Student: How does a nanobody grip a site that mixes greasy helix faces, exposed loop backbone and several arginines? The target is a beta-lactamase hydrolase-like, phosphatase-like domain-containing protein from Alphaproteobacteria.

Target sequence: MSDFRFVTESLSVSPQVDPADMARAAAQGFVLVINNRPDGEDPGQPSSASVEAAARAAGMDYLHVPVRGGPTPDQVEIMRAAFEAAGGPVLAFCRSGTRSIVTWSIGQALAGVDRETLVAQGYAAGYDLSGVLPA

Starting nanobody: EVQLLESGGGLVQPGGSLRLSCAASGFDPDFIRPSWVRQAPGKGPEWVSGINDYFGNTYYADSVKGRFTISRDNSKNTLYLQMNSLRAEDTAVYYCARISDLIIGSTLDYRGQGTLVTVSS

Modelled complex:
């Protein structure tokens, strides 16, 4: 069962979601779903296409930004631009939520948000970002 | 399925050098912080070195600073450890490692079979 983990008013992250979770995400007020997981990582993984169809049927926008290992600078910028354009809270997911929150946090750091703030936001959401961002 | 394959170990005299390699195969590993870990005979595992995935900063245990250098080949998904000025206490099986995620309380480590480094006169 997927757990939408609050990071900020603009972002929640989650482990892999099912298409059935998209109605619940829409009911919570999310306006955009971002998938940071490449298709085909595990047997039985819902495809991006199936999650997209469910997200759009529930009235949300959808973006697939598959991150492999760690994000590229282009992917960090794509995510940052998507948050700016969304006009409401975003739900981002991958296998564990890790790639989603890491990619977001790098973009925030590059935009000037201090490391201690980002590490605290990560911790409150259940993620240890202390090793991601240089001191 | 992800596999991590360490190589480059061997027998070397004190003061000598070795270069370890770790090739990753299978895919989409969550290599957020690639690292080297070693385990000496009869001891628990010891973290040796790591590299920040995005920013490229390198980190070392105090016991190896100035003697070991971690690096990676961005085009080949290969992690290296250059070990110089080797000492008897560096004798250990060396593993490359990755973490599965950054979730507090449930992070899982993967490592390969290891490569043996023996530093002996």
């Amino acid at each position: 069962m997927s757990d939408f983990r609050f990071v900020t008013e603009s972002l929640s992250v989650s482990p892999q979601v099912d298409p059935a979770d998209m109605a619940r995400a829409a009911a919570q007020g999310f306006v955009l779903v971002i998938n940071n997981r490449p298709d085909g990582e595990d047997p039985g993984q819902p495809s991006s296409a199936s999650v997209e169809a469910a997200a759009r049927a529930a009235g949300m926008d959808y973006l697939h930004v598959p991150v492999r290992g760690g994000p590229t600078p282009d992917q960090v910028e794509i995510m940052r631009a998507a948050f700016e354009a969304a006009g409401g809270p975003v739900l981002a997911f991958c296998r564990s939520g890790t790639r989603s929150i890491v990619t977001w946090s790098i973009g925030q750091a590059l935009a000037g948000v201090d490391r201690e703030t980002l590490v605290a936001q990560g911790y409150a959401a259940g993620y240890d970002l202390s090793g991601v961002l240089p001191a | 399925e992800v596999q991590l394959l360490e190589s480059g170990g061997g027998l070397v005299q004190p003061g000598g050098s070795l270069r370890l390699s770790c090739a990753a195969s299978g895919f989409d590993p969550d290599f957020i912080r690639p690292s080297w870990v070693r385990q000496a005979p009869g001891k628990g595992p010891e973290w040796v070195s790591g590299i920040n995935d995005y920013f490229g900063n390198t980190y070392y245990a105090d016991s190896v600073k100035g003697r070991f250098t971690i690096s990676r080949d961005n085009s080949k998904n290969t992690l290296y450890l250059q070990m110089n000025s080797l000492r008897a206490e560096d004798t250990a099986v060396y593993y490359c490692a990755r973490i599965s995620d950054l979730i507090i309380g449930s992070t899982l480590d993967y490592r390969g079979q290891g490569t043996l480094v023996t530093v002996s006169s």

Tutor: Each surface calls for different chemistry. All structures and binding effects here come from computation rather than measurement. Numbering is sequential along each chain, not by an antibody scheme.

Student: The first step makes D30S, Y54W, F55L and I104L in the binder. D30 pairs with target R95 and R99, Y54 and F55 share target I106, and I104 lies against target Y123 and G126 to D128. What happens?

Tutor: The variant is predicted to bind worse. Both salt bridges vanish, and neither W54 nor L55 packs against target I106, while L104 keeps its contacts. Either loss could be responsible. The start remains the parent sequence.

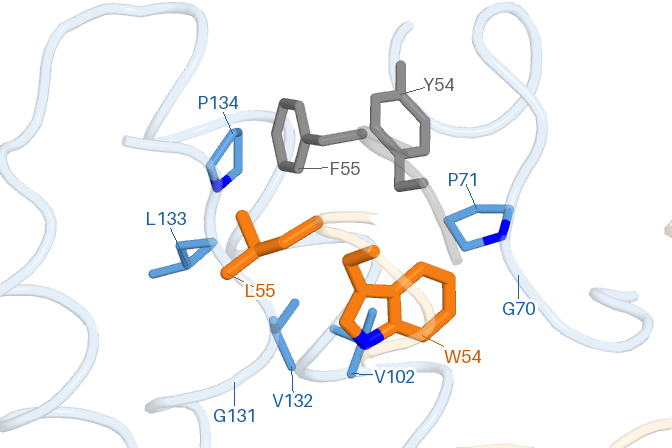
Y54W and F55L near target P71, V102 and L133, with old side chains gray, new ones orange and target residues blue. The close-ups each come from a single predicted structure, whose polar contacts are dashed; some don't hold up in repeat predictions, and the text doesn't count them.

Student: What about F31Y, N52S and D53L? F31 and D53 graze target G69 and G70, and N52 hydrogen-bonds to the target backbone at G131 and V132.

Tutor: Predicted affinity is about unchanged, so the parent sequence stays. S52 rests against target V132, and binder N57 gains a hydrogen bond to target L133, perhaps offsetting those lost.

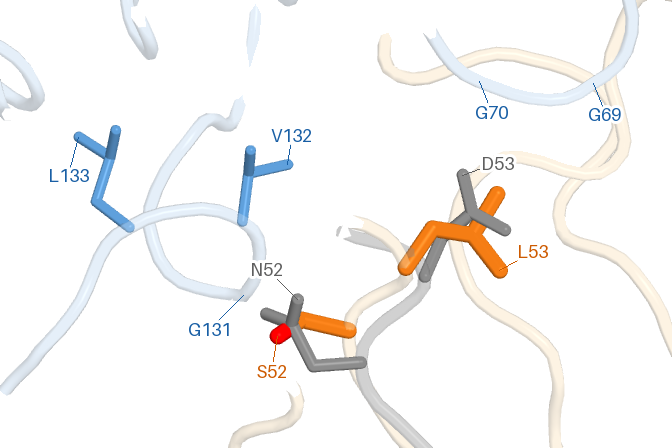
N52S and D53L beside target G69, G70, G131 and V132.

Student: And F31Y, I32F and R33Y, where the old residues brush target G69 and contact T98 and G131, respectively?

Tutor: This is predicted to bind about as well and is not kept. F32 meets target V102 instead, and Y33 only skims target G131. The rings seem merely to redistribute contacts.

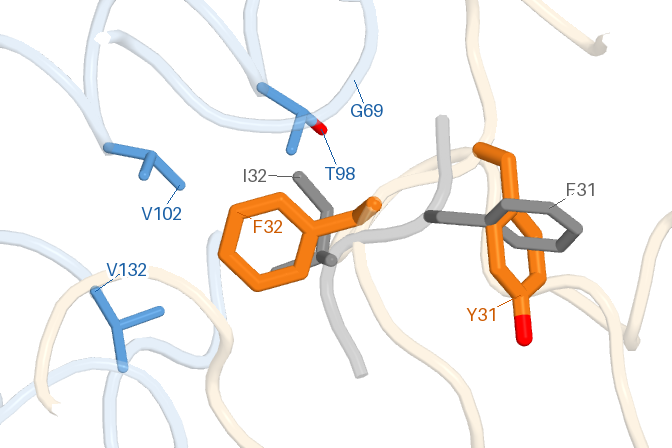
I32F and F31Y with target G69, T98, V102 and V132.

Student: Next come D53Y, F55R, S100W and I104Y. D53 grazes target G70, F55 covers target I106, L133 and P134, and S100 and I104 make backbone hydrogen bonds to target R95 and G126.

Tutor: Together they are expected to reduce affinity greatly and are dropped. No reliable binding arrangement emerges, so contacts cannot explain it, though placing charge on a greasy patch is one suspect.

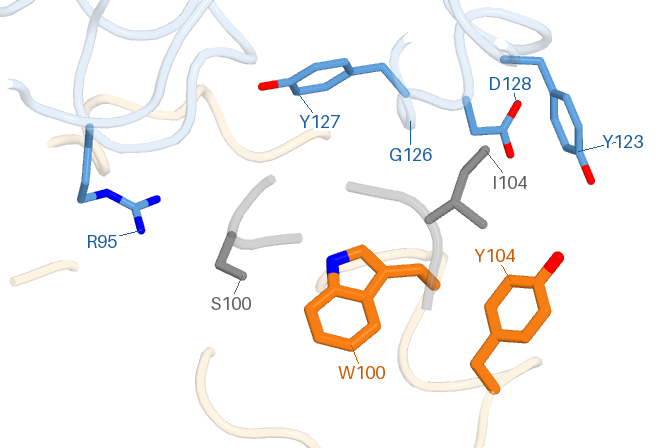
I104Y and S100W overlaid on the parent pose, near target R95, Y123 and Y127.

Student: How do I32F, F55L and L102W fare? I32 and L102 touch target T98, L102 also bonds to target D128's backbone, and F55 covers its patch.

Tutor: The variant is predicted to bind far worse and is discarded. Its placement is uncertain; tryptophan may be too bulky here, but F55L could also contribute.

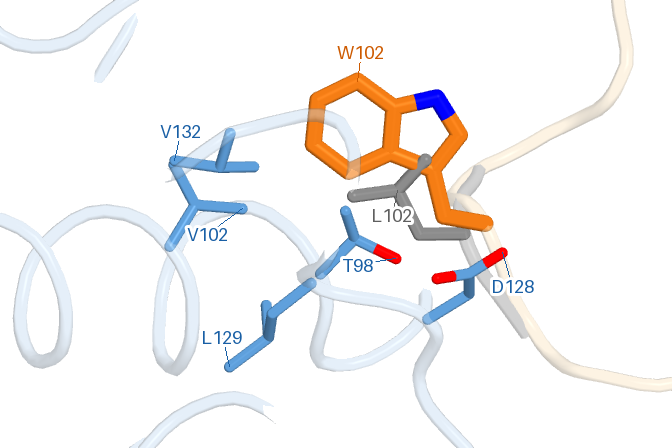
L102W among target T98, V102 and D128.

Student: Consider D28Y, R33S, F55I and I104W. The old residues pair with target R68 and contact G131, the I106 patch and Y127, respectively.

Tutor: These are expected to reduce affinity sharply, leaving the parent sequence in place. With no trustworthy complex, lost charge pairing cannot be separated from poor hydrophobic fit.

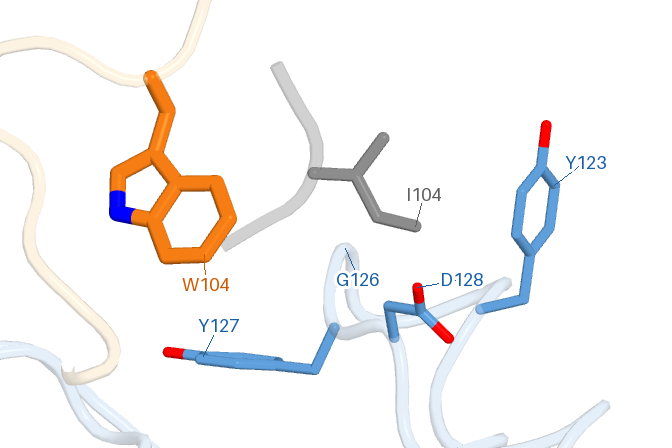
I104W overlaid on the parent pose, beside target Y123, G126 and Y127.

Student: What of Y54R, F55W and D101Q? Y54 contacts target P71, P73, V76 and I106, F55 shares that I106, and D101 touches target S96.

Tutor: This variant is predicted to bind much worse and is set aside. It has no dependable pose either, although arginine plausibly suits that nonpolar surface poorly.

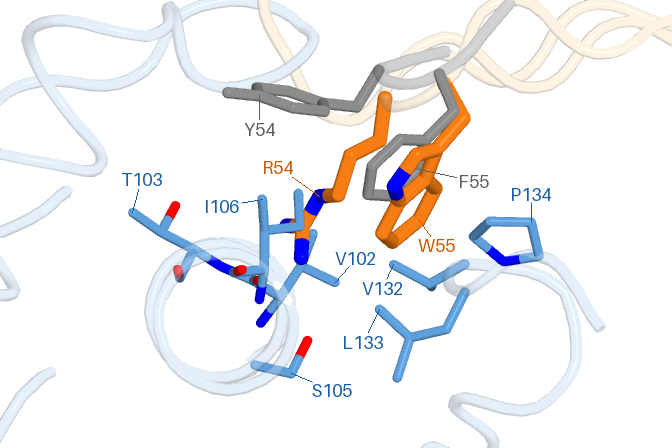
Y54R and F55W overlaid on the parent pose, near target V102, I106 and L133.

Student: Another step combines N52S, N57T and Y59F. N52 bonds to the backbone of target G131 and V132, N57 brushes target P134, and Y59 has no lasting contact.

Tutor: It is predicted to bind better and becomes the parent sequence. S52 sits against target V132, F59 against target G131, and T57 skims target L133 to A135. Less polar side chains may suit this loop, though no substitution is isolated.

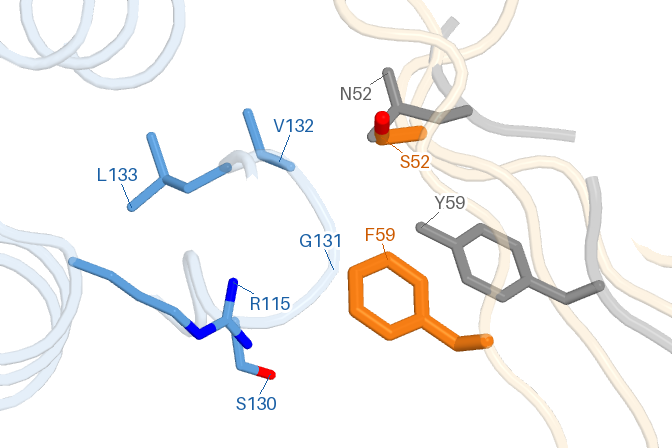
N52S and Y59F with target R115, G131 and V132.

Student: Now F31Y, R33I, I99Q and I103R? In this parent sequence, R33 pairs with target D128 and touches G131, I103 contacts target Y127, and the other two lack steady partners.

Tutor: The set is expected to enhance affinity and is carried forward. I33 keeps target G131 without the salt bridge, Y31 grazes target G69 and G70, and R103 spans target S96 and Y127. Arginine's reach may help, but the contacts do not clearly explain the gain.

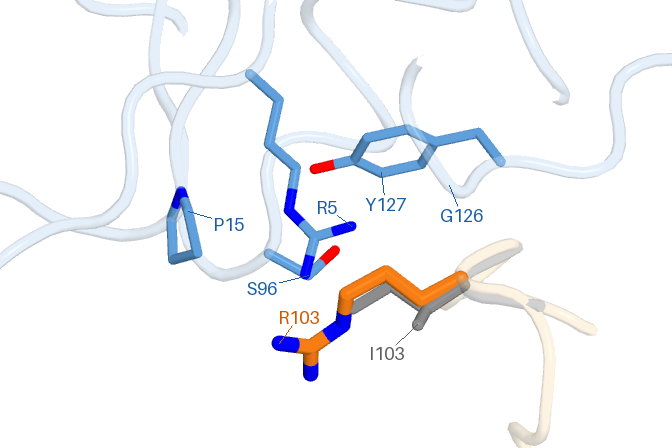
I103R near target R5, S96 and Y127.

Student: What follows from I32Y, D101N and I104P? I32 now has no steady partner, D101 grazes target S96 and T98, and I104 contacts target Y123 and Y127 while bonding to G126's backbone.

Tutor: The variant is predicted to bind worse and is dropped. N101 meets target D128, but Y32 and P104 have no stable contacts, and binder L102 and R103 lose interactions. Proline, rigid and lacking a backbone NH, probably disturbs this loop.

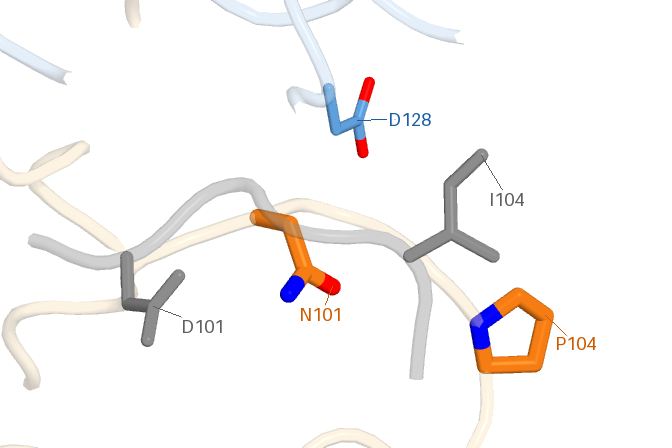
I104P and D101N near target D128, with the parent overlaid on the new pose.

Student: And I33R, F55L and S106H? I33 touches target G131, F55 covers target I106, A109, L110, L133 and P134, and binder S106 has no steady contact.

Tutor: They are expected to reduce affinity greatly and are not kept. R33 regains its salt bridge with target D128 and H106 stays unengaged, while L55 merely brushes target L110. Losing the broad ring likely outweighs the added charge pairing.

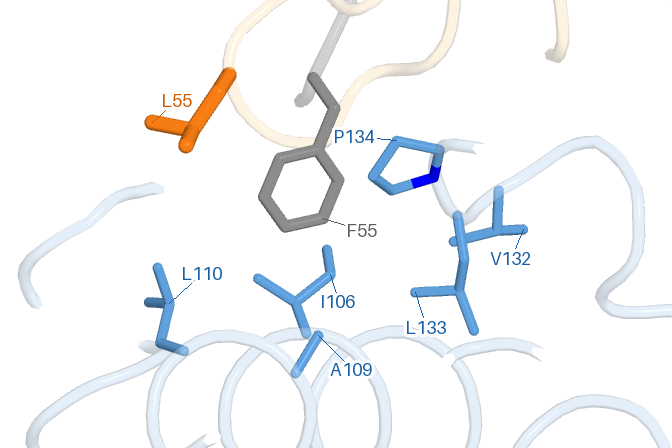
F55L among target I106, A109, L110, L133 and P134.

Student: How about T57W, F59N and S100L? The old residues touch target A135, G131 and, lightly, T98.

Tutor: This is predicted to bind worse, so the parent sequence stands. N59 gains hydrogen bonds and L100 changes little. W57 reaches target I106 and L110, but binder Y54 loses target V76 and I106, suggesting that the rings compete for space.

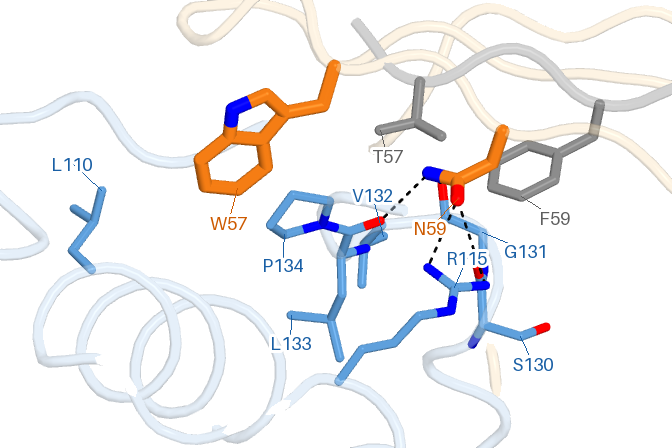
F59N and T57W with target L110, R115, G131 and L133.

Student: Next are I33Q, Y54D, F59Y and R103T. I33 and F59 touch target G131, Y54 covers target P73, V76, I106 and L110, and R103 contacts target S96 and Y127.

Tutor: The variant is predicted to bind far worse and is discarded. The nanobody sits differently, with D54 against target T72 and Y59 against target P71 and I106. Aspartate probably cannot replace a ring on that hydrophobic face.

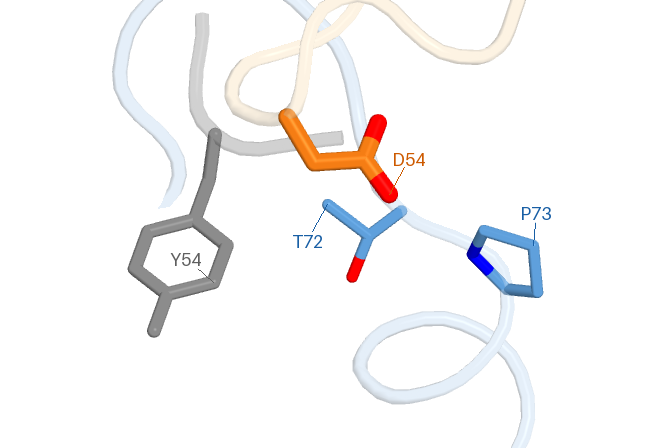
Y54D near target T72 and P73, with the parent overlaid on the new pose.

Student: What about I32Y, F59Y and I104P? I32 is unengaged, F59 touches target G131, and I104 holds target Y123, G126 and Y127.

Tutor: These are expected to reduce affinity and are dropped. Y59 adds hydrogen bonds to target R115, S130 and L133, but P104 loses close packing and the backbone bond to target G126, which probably matters more.

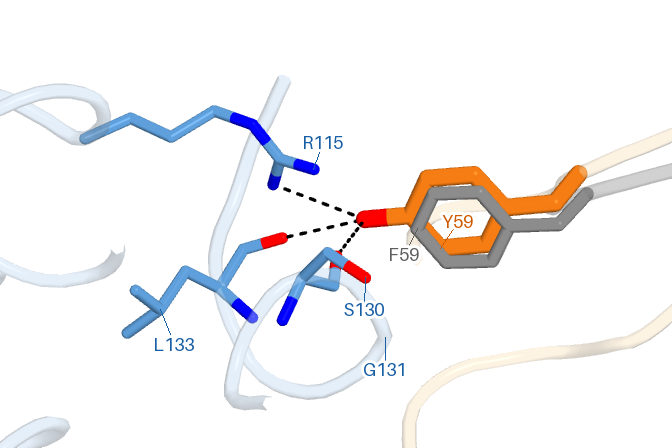
F59Y beside target R115, S130, G131 and L133.

Student: And P29D, I32Y and D53L? P29 brushes target G69, D53 brushes target G70, and I32 has no steady partner.

Tutor: This step is expected to enhance affinity and is kept. D29 lies against target P38, E41 and R68, and its backbone hydrogen-bonds to target G69 and R99. Y32 and L53 add no contacts, so D29 is the likeliest contributor, despite the like charge of target E41, but it is not tested alone.

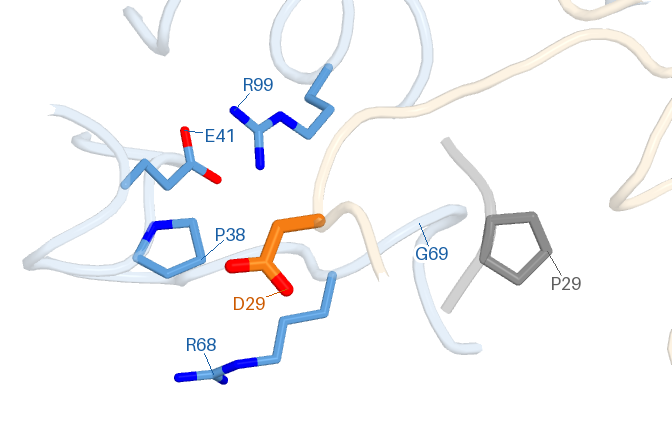
P29D among target P38, E41, R68, G69 and R99, with the parent overlaid on the new pose.

Student: Which design is best overall?

Tutor: That one, predicted to bind far better than the start: EVQLLESGGGLVQPGGSLRLSCAASGFDDDYYIPSWVRQAPGKGPEWVSGISLYFGTTFYADSVKGRFTISRDNSKNTLYLQMNSLRAEDTAVYYCARQSDLRIGSTLDYRGQGTLVTVSS

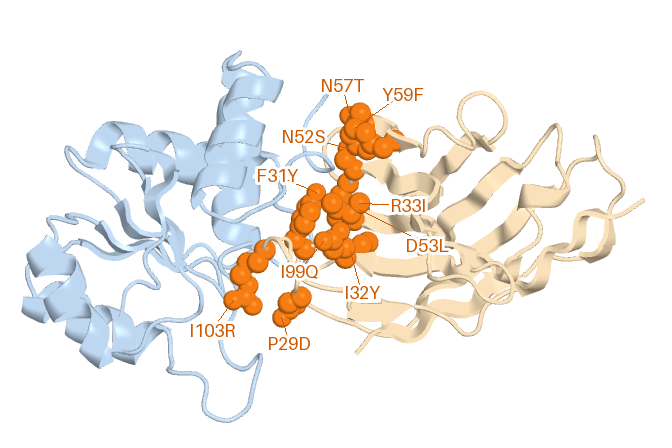
The final complex, with the target pale blue, the binder pale orange and side chains differing from the start as orange spheres.

Student: So what does this target want?

Tutor: The predictions favor aromatic binder Y54 and F55 on the hydrophobic surface around target I106 and L110, and aliphatic L102 and I104, whose backbones bond to target T98, D128 and G126. They favor acidic D29 and D30 near the target's arginines, with D30 making the salt bridges. Along the target's G131 to A135 loop, they favor small S52 and T57 with packing from Y31, I33 and F59.

Substitutions come in groups, so individual roles are inferred. Still, every variant altering binder Y54, F55, L102 or I104 is predicted to bind worse. The predictions argue against charge at 54 or 55, a smaller side chain at 55, proline at 104, and extra bulk that crowds these anchors.